# Designing a minibinder for a SUKH-4 immunity protein

The target is a SUKH-4 immunity protein from Micromonosporaceae, possibly a single domain of it.

Target sequence: MSAPVEDVPGWESLSPELRERFRAADLPAALLKLDDSANFLLGPALTEQDVPPLGQLLRFGYGTGLFEGEFCLSLATGAVHLIRPDLPPNFVNSTLDQFGQSARLTLRYERDLTEGDVDTYTDAAEQIRAGIARIDPAADETDTYWDSLYYELAAGTYTNFE

Starting binder: DREEEIERLADRFLAEAPEYEGDIAYVSIDEAIDYAAANGLPLTKDEQVELMRLFRKRKPGSRIRRDDGGELSLYYRIR

Predicted structure:
């Protein structure tokens, strides 16, 4: 049985080392889908590109809507950035593995975030922030991707209430 | 005392700033944050989260959403 990333176009072009990193990261196919938007979707292709000032990046995912952009792995540093239209790159995680851990942590609270009351989704947001700080302290700094997402989670933006 | 000022801000906006569309009321959270800053109470991110929590607790069954223009508001039914 293959991981979701192995079905993404471009997988066969990756070095054995990169394939091993992506397998180990165990990336989800999606994170926090809401109607026609999502915070993270795997794919649509694994594509290398040069993004000054960061250099060579490998795009592996994307967000739509409020978090529009491309999730890219820096081939020079191993860090993950969100490359946004007409905005500076936004730091996500220090490594791909830490991004995978952070995303899976968030998914464990998905029901609380989407179906919970204010106390439930606020507590979930705080647990996610604390867990991400333990996984990757750099990801918990001001104005990073995860810091911005914390604000939206705490607001209840992803609840399914009508 | 900052906690008391944040509570007063929430209570003020819920009392004086609702706008209405049919049986739905809405109160701009962004306007509350801007008002606070303009009146000497610039809120930190944690304080903004507390303000949002207070809005939700004061209006059970409400929800916070961004509109098409990106403005964050509290929505609740009048009845």
């Amino acid at each position: 049985m293959s991981a979701p990333v192995e079905d993404v176009p471009g997988w066969e072009s990756l070095s054995p080392e990169l394939r091993e990193r992506f397998r180990a990261a165990d990336l989800p196919a999606a994170l926090l889908k809401l109607d026609d938007s999502a915070n993270f979707l795997l794919g649509p292709a694994l594509t290398e590109q040069d993004v000054p000032p960061l250099g060579q990046l490998l795009r592996f995912g994307y967000g739509t809507g409020l978090f529009e952009g491309e999730f890219c792995l820096s081939l020079a540093t191993g860090a993950v950035h969100l490359i946004r239209p007409d905005l500076p790159p936004n730091f996500v995680n220090s490594t791909l593995d830490q991004f995978g851990q952070s995303a899976r942590l968030t998914l464990r609270y998905e029901r609380d975030l989407t179906e919970g009351d204010v106390d439930t989704y606020t507590d979930a947001a705080e647990q996610i922030r604390a867990g991400i700080a333990r996984i990757d302290p750099a990801a918990d700094e001001t104005d990073t991707y995860w810091d911005s997402l914390y604000y939206e989670l705490a607001a209840g933006t992803y609840t399914n209430f009508e | 005392d900052r906690e008391e000022e944040i509570e007063r801000l929430a209570d003020r906006f819920l009392a004086e700033a609702p706008e209405y569309e049919g049986d739905i009321a809405y109160v701009s959270i962004d306007e509350a944050i801007d008002y606070a800053a303009a009146n000497g109470l610039p809120l930190t991110k944690d304080e903004q989260v507390e303000l949002m929590r207070l809005f939700r607790k004061r209006k059970p069954g409400s929800r916070i959403r961004r509109d098409d223009g990106g403005e964050l508001s509290l929505y609740y039914r009048i009845r």

Every structure and binding outcome here is a computed prediction, not a measurement.

## 1. R53→K

How should R53→K rank in predicted binding against the starting design, our first incumbent (the best design so far)?

Result: Above it. On the binder's third helix, arginine lies against target V118 and forms a salt bridge with D119. Lysine gives up the bridge but touches both V118 and T122, so fitting this helical patch may matter more than pairing charges. K53 is carried forward.

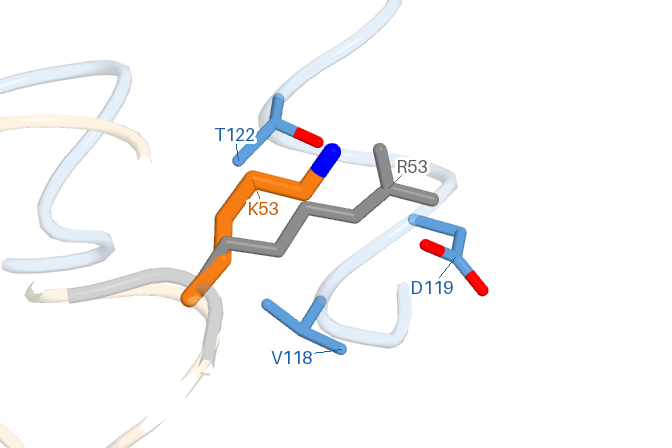
R53→K beside target V118, D119 and T122, with the old side chain gray, the new one orange and target residues blue. Here and below, any dashes link polar atoms that lie close in one sampled model; the discussion ignores those that don't recur across predictions.

## 2. E5→R + Q48→E + V49→I + R63→G

Is the binder predicted to bind better or worse after these replacements?

Result: Better. On helix 3, E48 keeps the hydrogen bond to target Y151, and the larger I49 keeps the contacts with Y150, Y151 and A154. Position 5 makes no steady contact.

Glycine at 63, on strand 3, largely lets go of target F161, while binder I24 and Y75 now meet that ring and R77 hydrogen-bonds to the target's E162 backbone. Removing the arginine may make room for them, though no replacement is tested alone. Binder D46 loses a salt bridge to target R129, and binder R65 a bond to the target's G156 backbone. All four replacements join the incumbent.

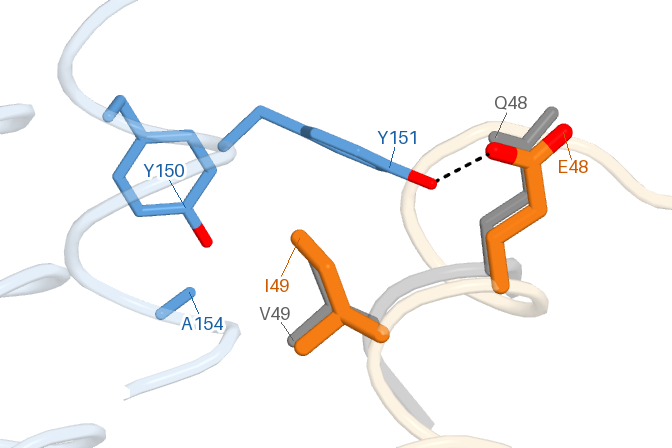
V49→I and Q48→E beside target Y150, Y151 and A154.

## 3. Y76→F

Is predicted binding impaired by Y76→F?

Result: No, it is preserved. This strand 4 residue only grazes target F161 with or without its hydroxyl, which seems dispensable. The incumbent stays.

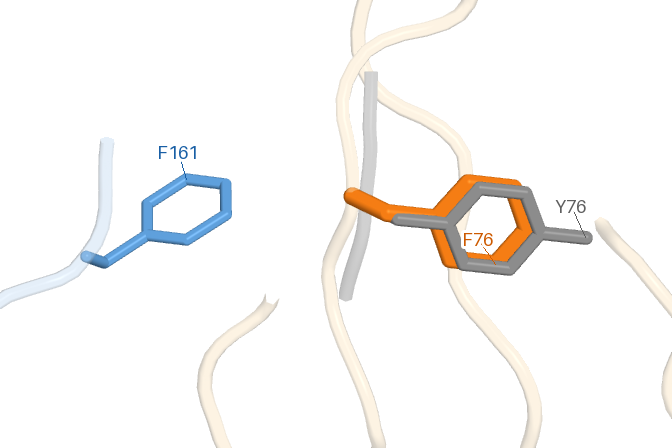
Y76→F near target F161.

## 4. E48→D + K53→R + R56→Q + G63→E

Would this variant be expected to bind less well than the incumbent?

Result: Yes, far less well. D48 still hydrogen-bonds to target Y151, but R53 loses V118, and the shorter Q56 keeps its bond to target Y121 without resting against the ring. E63 and binder R65 now meet target F161, while binder I24 loses it. Binder K57 also leaves target V118, and R65 loses its bond to the target's T159 backbone. Poorer packing at both patches may explain the drop.

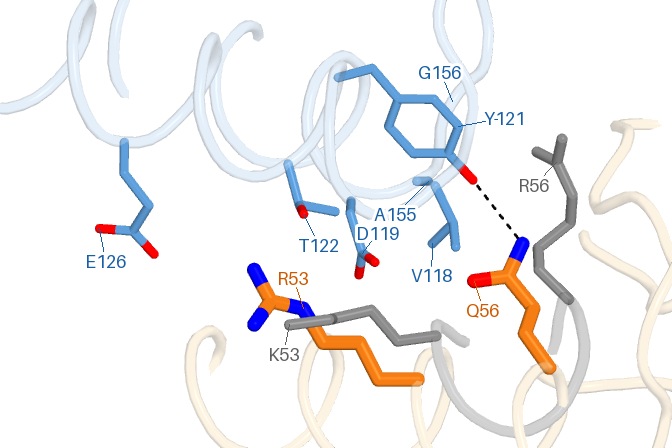
R56→Q and K53→R with nearby target residues, including V118, D119, Y121 and T122.

## 5. S28→N

Where should S28→N rank against the incumbent in predicted binding?

Result: Level with it. Neither small polar side chain on strand 2 makes steady contact with the target. S28 stays.

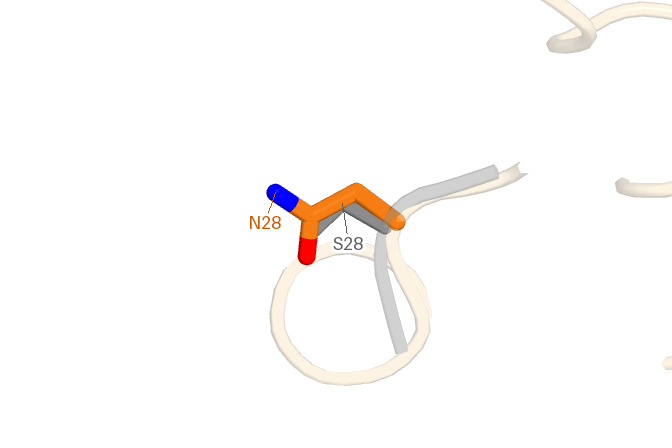
S28→N, with no target residue close enough to draw.

## 6. I64→F

Does the model expect better or worse binding after I64→F?

Result: Much worse. Isoleucine on strand 3 sits against target A155, whereas phenylalanine only brushes A155 and T157. Binder R65 gains contact with target F161, but R77 loses its bond to the target's E162 backbone. The rigid ring probably fits this spot poorly, despite being hydrophobic too.

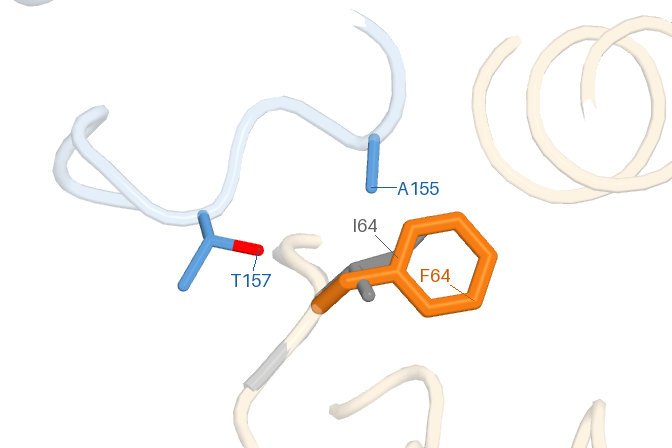
I64→F beside target A155 and T157.

## 7. D46→G

Does D46→G impair predicted binding?

Result: No, it holds steady. In the incumbent, this helix 3 aspartate merely skims target Y150, so there is little contact for glycine to lose. D46 stays.

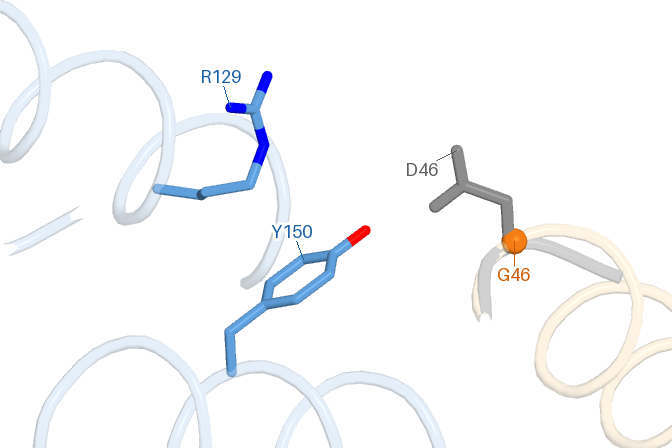
D46→G near target R129 and Y150.

## 8. K53→M

Is the K53→M variant predicted to bind less well than the incumbent?

Result: Yes, less well. Methionine touches target V118 and T122 just as lysine does. Elsewhere, binder G61 gains a backbone bond with target E162 and binder R65 reaches target L34, while binder R66 loses target L66. These contacts give no clear explanation. Lysine may offer both a good shape and a positive charge near target D119, with arginine and methionine each supplying only one.

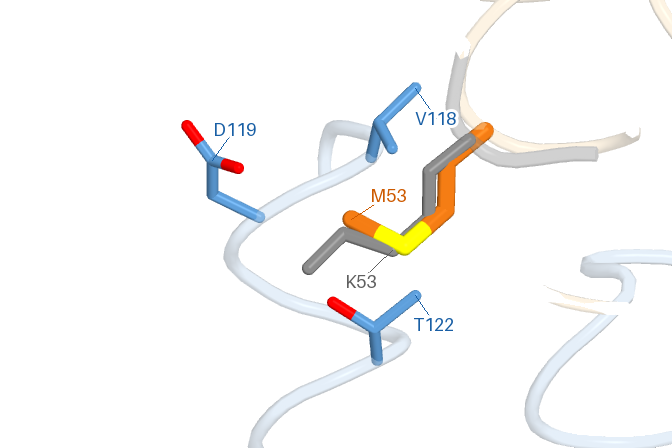
K53→M beside target V118, D119 and T122.

## 9. K45→E + I49→V + K57→P

How should this variant rank against the incumbent in predicted binding?

Result: Far below it. The model finds no reliable placement, so only the old contacts can guide us. Binder K45 pairs with target D143 and D147, which would be expected to repel glutamate. Binder K57 pairs with target D119, and proline removes that charge and can disrupt helix 3. Valine also trims the hydrophobic side chain at 49. Any of these could contribute.

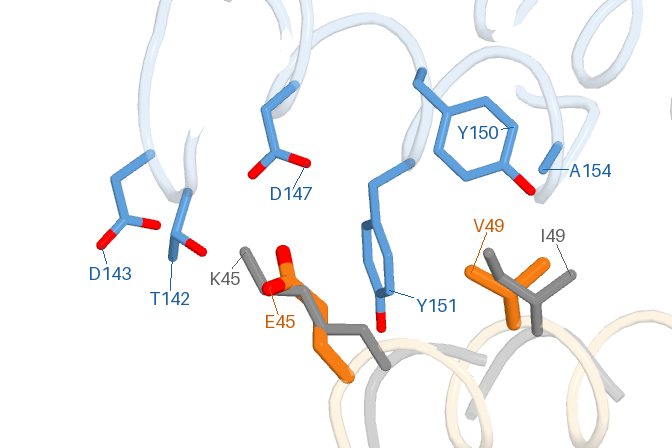
I49→V and K45→E, laid onto the earlier design's pose, near target D143, D147, Y150, Y151 and A154.

## 10. K45→Y + R56→Y + G61→L + G63→V

Should we expect better or worse binding after these replacements?

Result: Far worse. The binding arrangement becomes too uncertain to read. The tyrosines remove the charges of K45, which pairs with target aspartates, and R56, which holds target V118 and Y121. Leucine and valine add bulk where binder glycines pass close to target F161. Lost charge and crowding are both plausible causes.

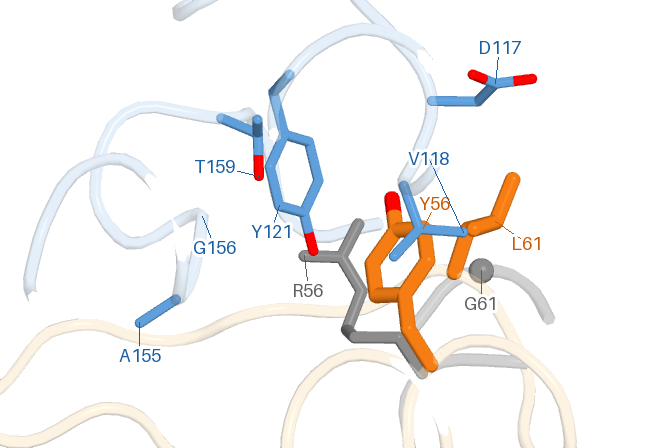
R56→Y and G61→L, laid onto the earlier design's pose, near target V118, Y121, G156 and T159.

## 11. E48→K + R56→K + G61→E

Is modelled binding impaired by this combination?

Result: Yes, it is impaired. K48 still lies against target Y151, and K56 against V118 and Y121, but the hydrogen bonds to both tyrosines disappear. E61, in a binder loop, only brushes target E162, bringing like charges together. The missing bonds are a likely cost, though the replacements cannot be separated.

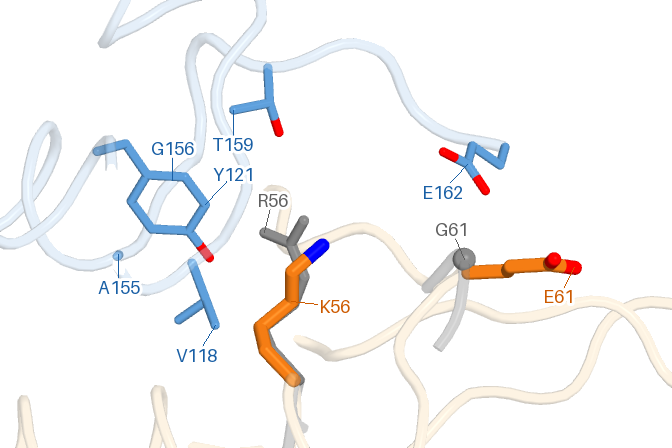
R56→K and G61→E near target V118, Y121, T159 and E162.

## 12. I33→V + I64→W + R65→L

Would this variant be predicted to bind less well than the incumbent?

Result: Yes, by a wide margin. W64 hydrogen-bonds to the target's A155 backbone and touches T157, but leucine at 65 cannot make arginine's side-chain hydrogen bonds and loses the link to target T159. Binder R56 trades target V118 and its bond to Y121 for the G156 backbone, and binder I24 loses target F161. On helix 2, V33 drops a faint contact with target Y151. As with phenylalanine, a large ring at 64 may unsettle its neighbours.

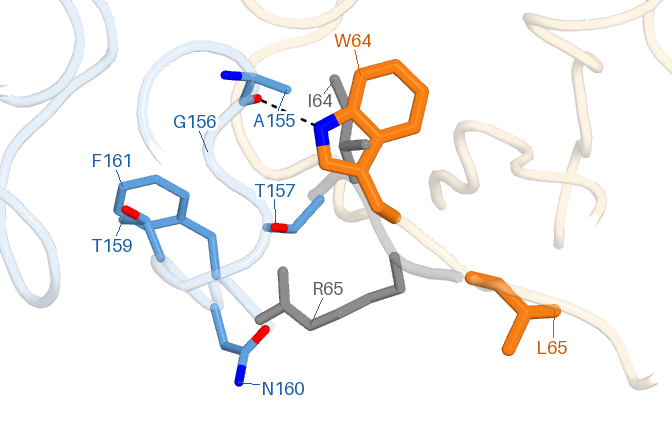
I64→W and R65→L beside target A155, G156, T157, T159, N160 and F161.

## 13. M52→V + K53→F + G61→L + S62→V

Where does the prediction place this variant relative to the incumbent?

Result: Far below it. No trustworthy pose emerges. Binder M52 normally reaches target Y151 and A155, which the shorter valine may not manage. Phenylalanine removes the charge at 53, and the other replacements add bulk to the binder loop beside target F161. Which matters most is unresolved.

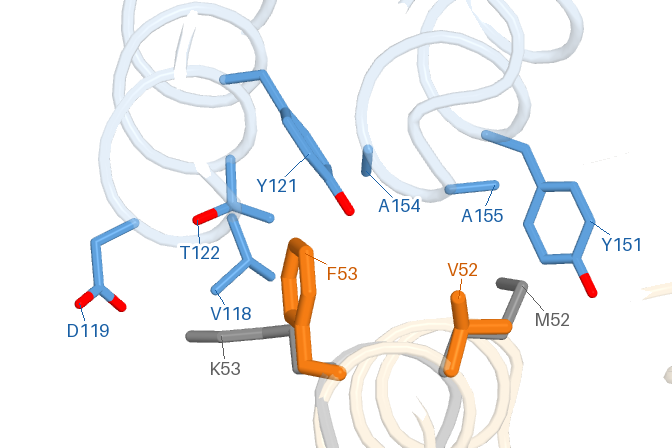
K53→F and M52→V, laid onto the earlier design's pose, near target V118, T122, Y151 and A155.

## 14. I49→V + K53→R + G63→R

Is binding expected to be better or worse with these three starting residues restored?

Result: Much worse. V49 loses target Y150, and R53 regains the D119 salt bridge at the expense of T122. R63 only grazes target F161 and E162, while binder I24, Y75 and R77 lose their hold on those residues. This supports the idea that a long side chain at 63 obstructs better contacts, without isolating it.

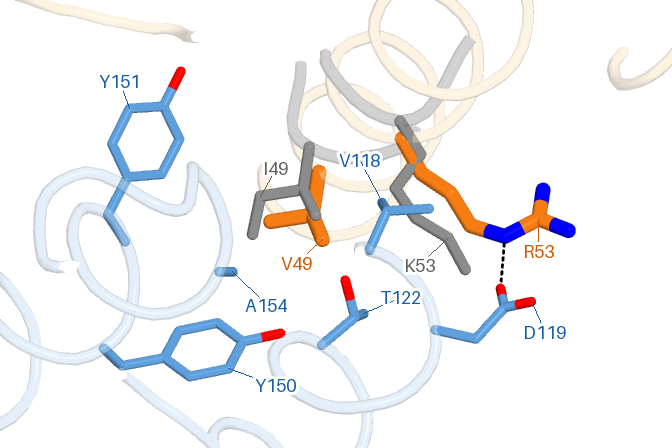
I49→V and K53→R beside target V118, D119, T122, Y150, Y151 and A154.

## 15. R12→K

Does predicted binding suffer from R12→K?

Result: No, it is about the same. This helix 1 position keeps its charge and has no steady target contact either way. R12 stays.

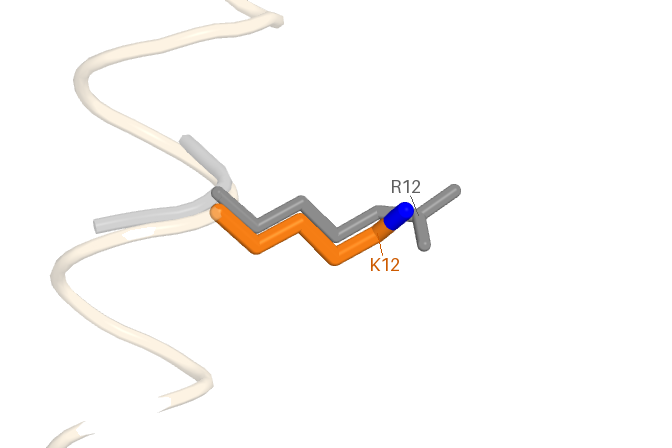
R12→K, with no target residue near enough to show.

## 16. R66→K

Should the R66→K variant bind less well than the incumbent, according to the model?

Result: Yes, less well. Lysine on strand 3 keeps the salt bridge with target E152 but loses arginine's contact with target L66. New contacts from binder I64 to target T157 and binder R65 to target D35 apparently do not compensate. Arginine's longer reach and flat tip seem useful here.

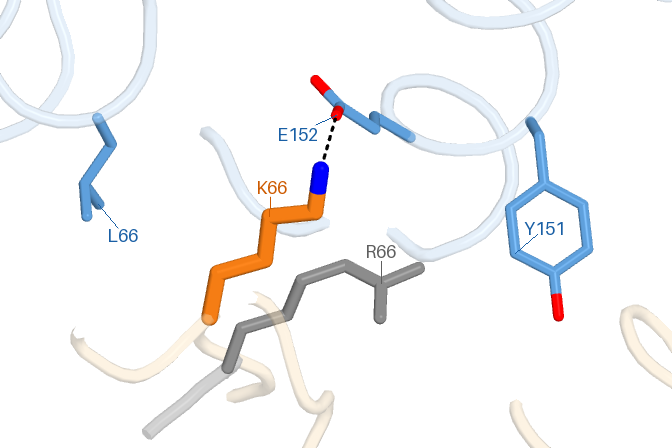
R66→K beside target L66, Y151 and E152.

## 17. Y26→R + R65→K + S73→V

How does this variant rank against the incumbent in predicted binding?

Result: Above it. R65 hydrogen-bonds to the target's T159 backbone, and K65 bonds to both T157 and T159, as suits an amino group among loop carbonyls. Positions 26 and 73, on strands 2 and 4, make no steady target contact, but binder L72 now meets target Y151. Valine favors strands and might help position that neighbour, so lysine cannot take sole credit. All three replacements are carried forward.

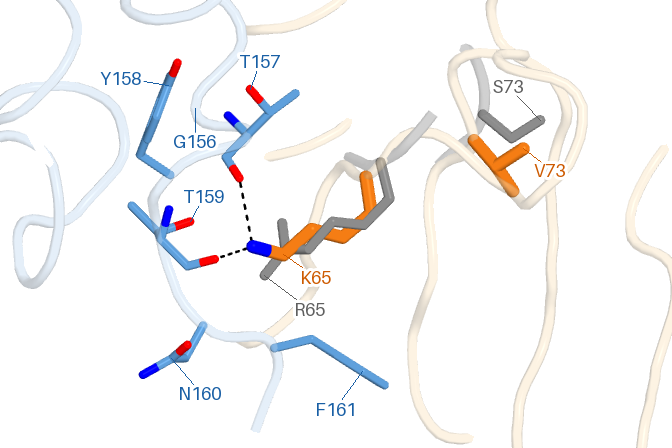
R65→K and S73→V with target residues G156 through F161.

## 18. R56→A + G61→Y + R77→A

Do these replacements make predicted binding better or worse?

Result: Worse. A56 still touches target V118 but loses Y121 entirely. Y61 only skims target F161, and A77 gives up light contacts with F161 and E162. Binder K65 gains contact with target T157, while binder I24 loses target F161. Releasing these aromatic rings is a plausible cost. The incumbent stays.

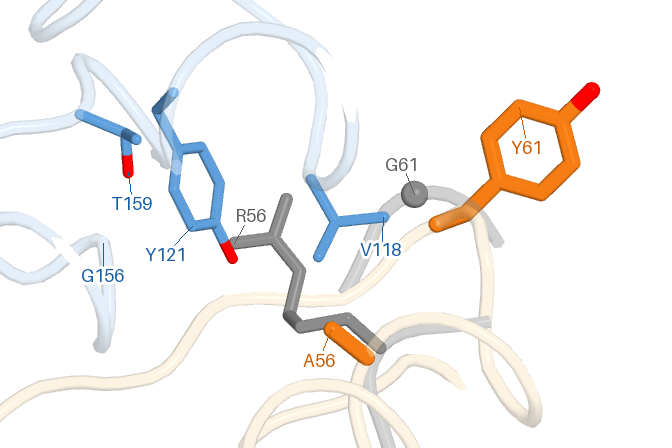
R56→A and G61→Y near target V118, Y121, G156 and T159.

## The best design

Variant 17 is the best overall, with a confidently modelled interface and far better predicted binding than the start. It carries E5→R + Y26→R + Q48→E + V49→I + R53→K + R63→G + R65→K + S73→V.

Final binder: DREERIERLADRFLAEAPEYEGDIARVSIDEAIDYAAANGLPLTKDEEIELMKLFRKRKPGSGIKRDDGGELVLYYRIR

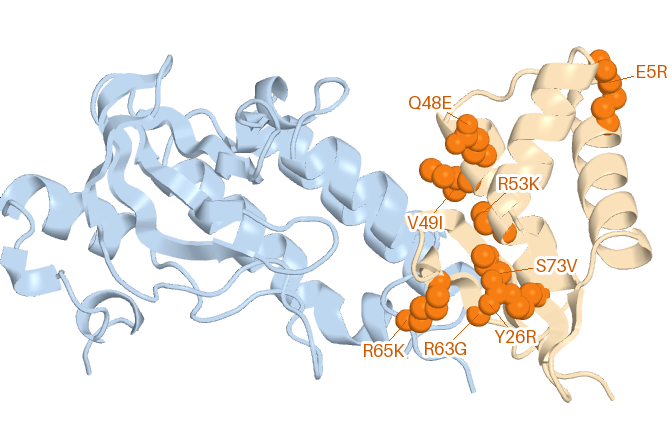
The final complex, with the target pale blue, the binder pale orange and side chains that differ from the start as orange spheres.

## What this target wants

The predictions favor a binder helix that combines close packing with positive charge. Binder I49 and M52 supply hydrophobic side chains around target Y150, Y151, A154 and A155, helped by L72 from strand 4. Binder K45 and K57 pair with target D147 and D119, while E48 and R56 hydrogen-bond to target Y151 and Y121.

Positive residues are not interchangeable. Lysine is favored at binder position 53, against target V118 and T122, and arginine at 66, where it reaches both target E152 and L66.

Along the target's terminal loop, the predictions favor a hydrogen-bond donor at binder position 65, isoleucine at 64, and room for binder I24 and Y75 to meet target F161, with glycine at 63.

They disfavor aromatic rings at binder position 64. Variants that replace K45, R56 or either glycine at 61 and 63 also fare worse, though always with other replacements present. Single changes at the binder's peripheral positions 12, 28, 46 and 76 make little predicted difference.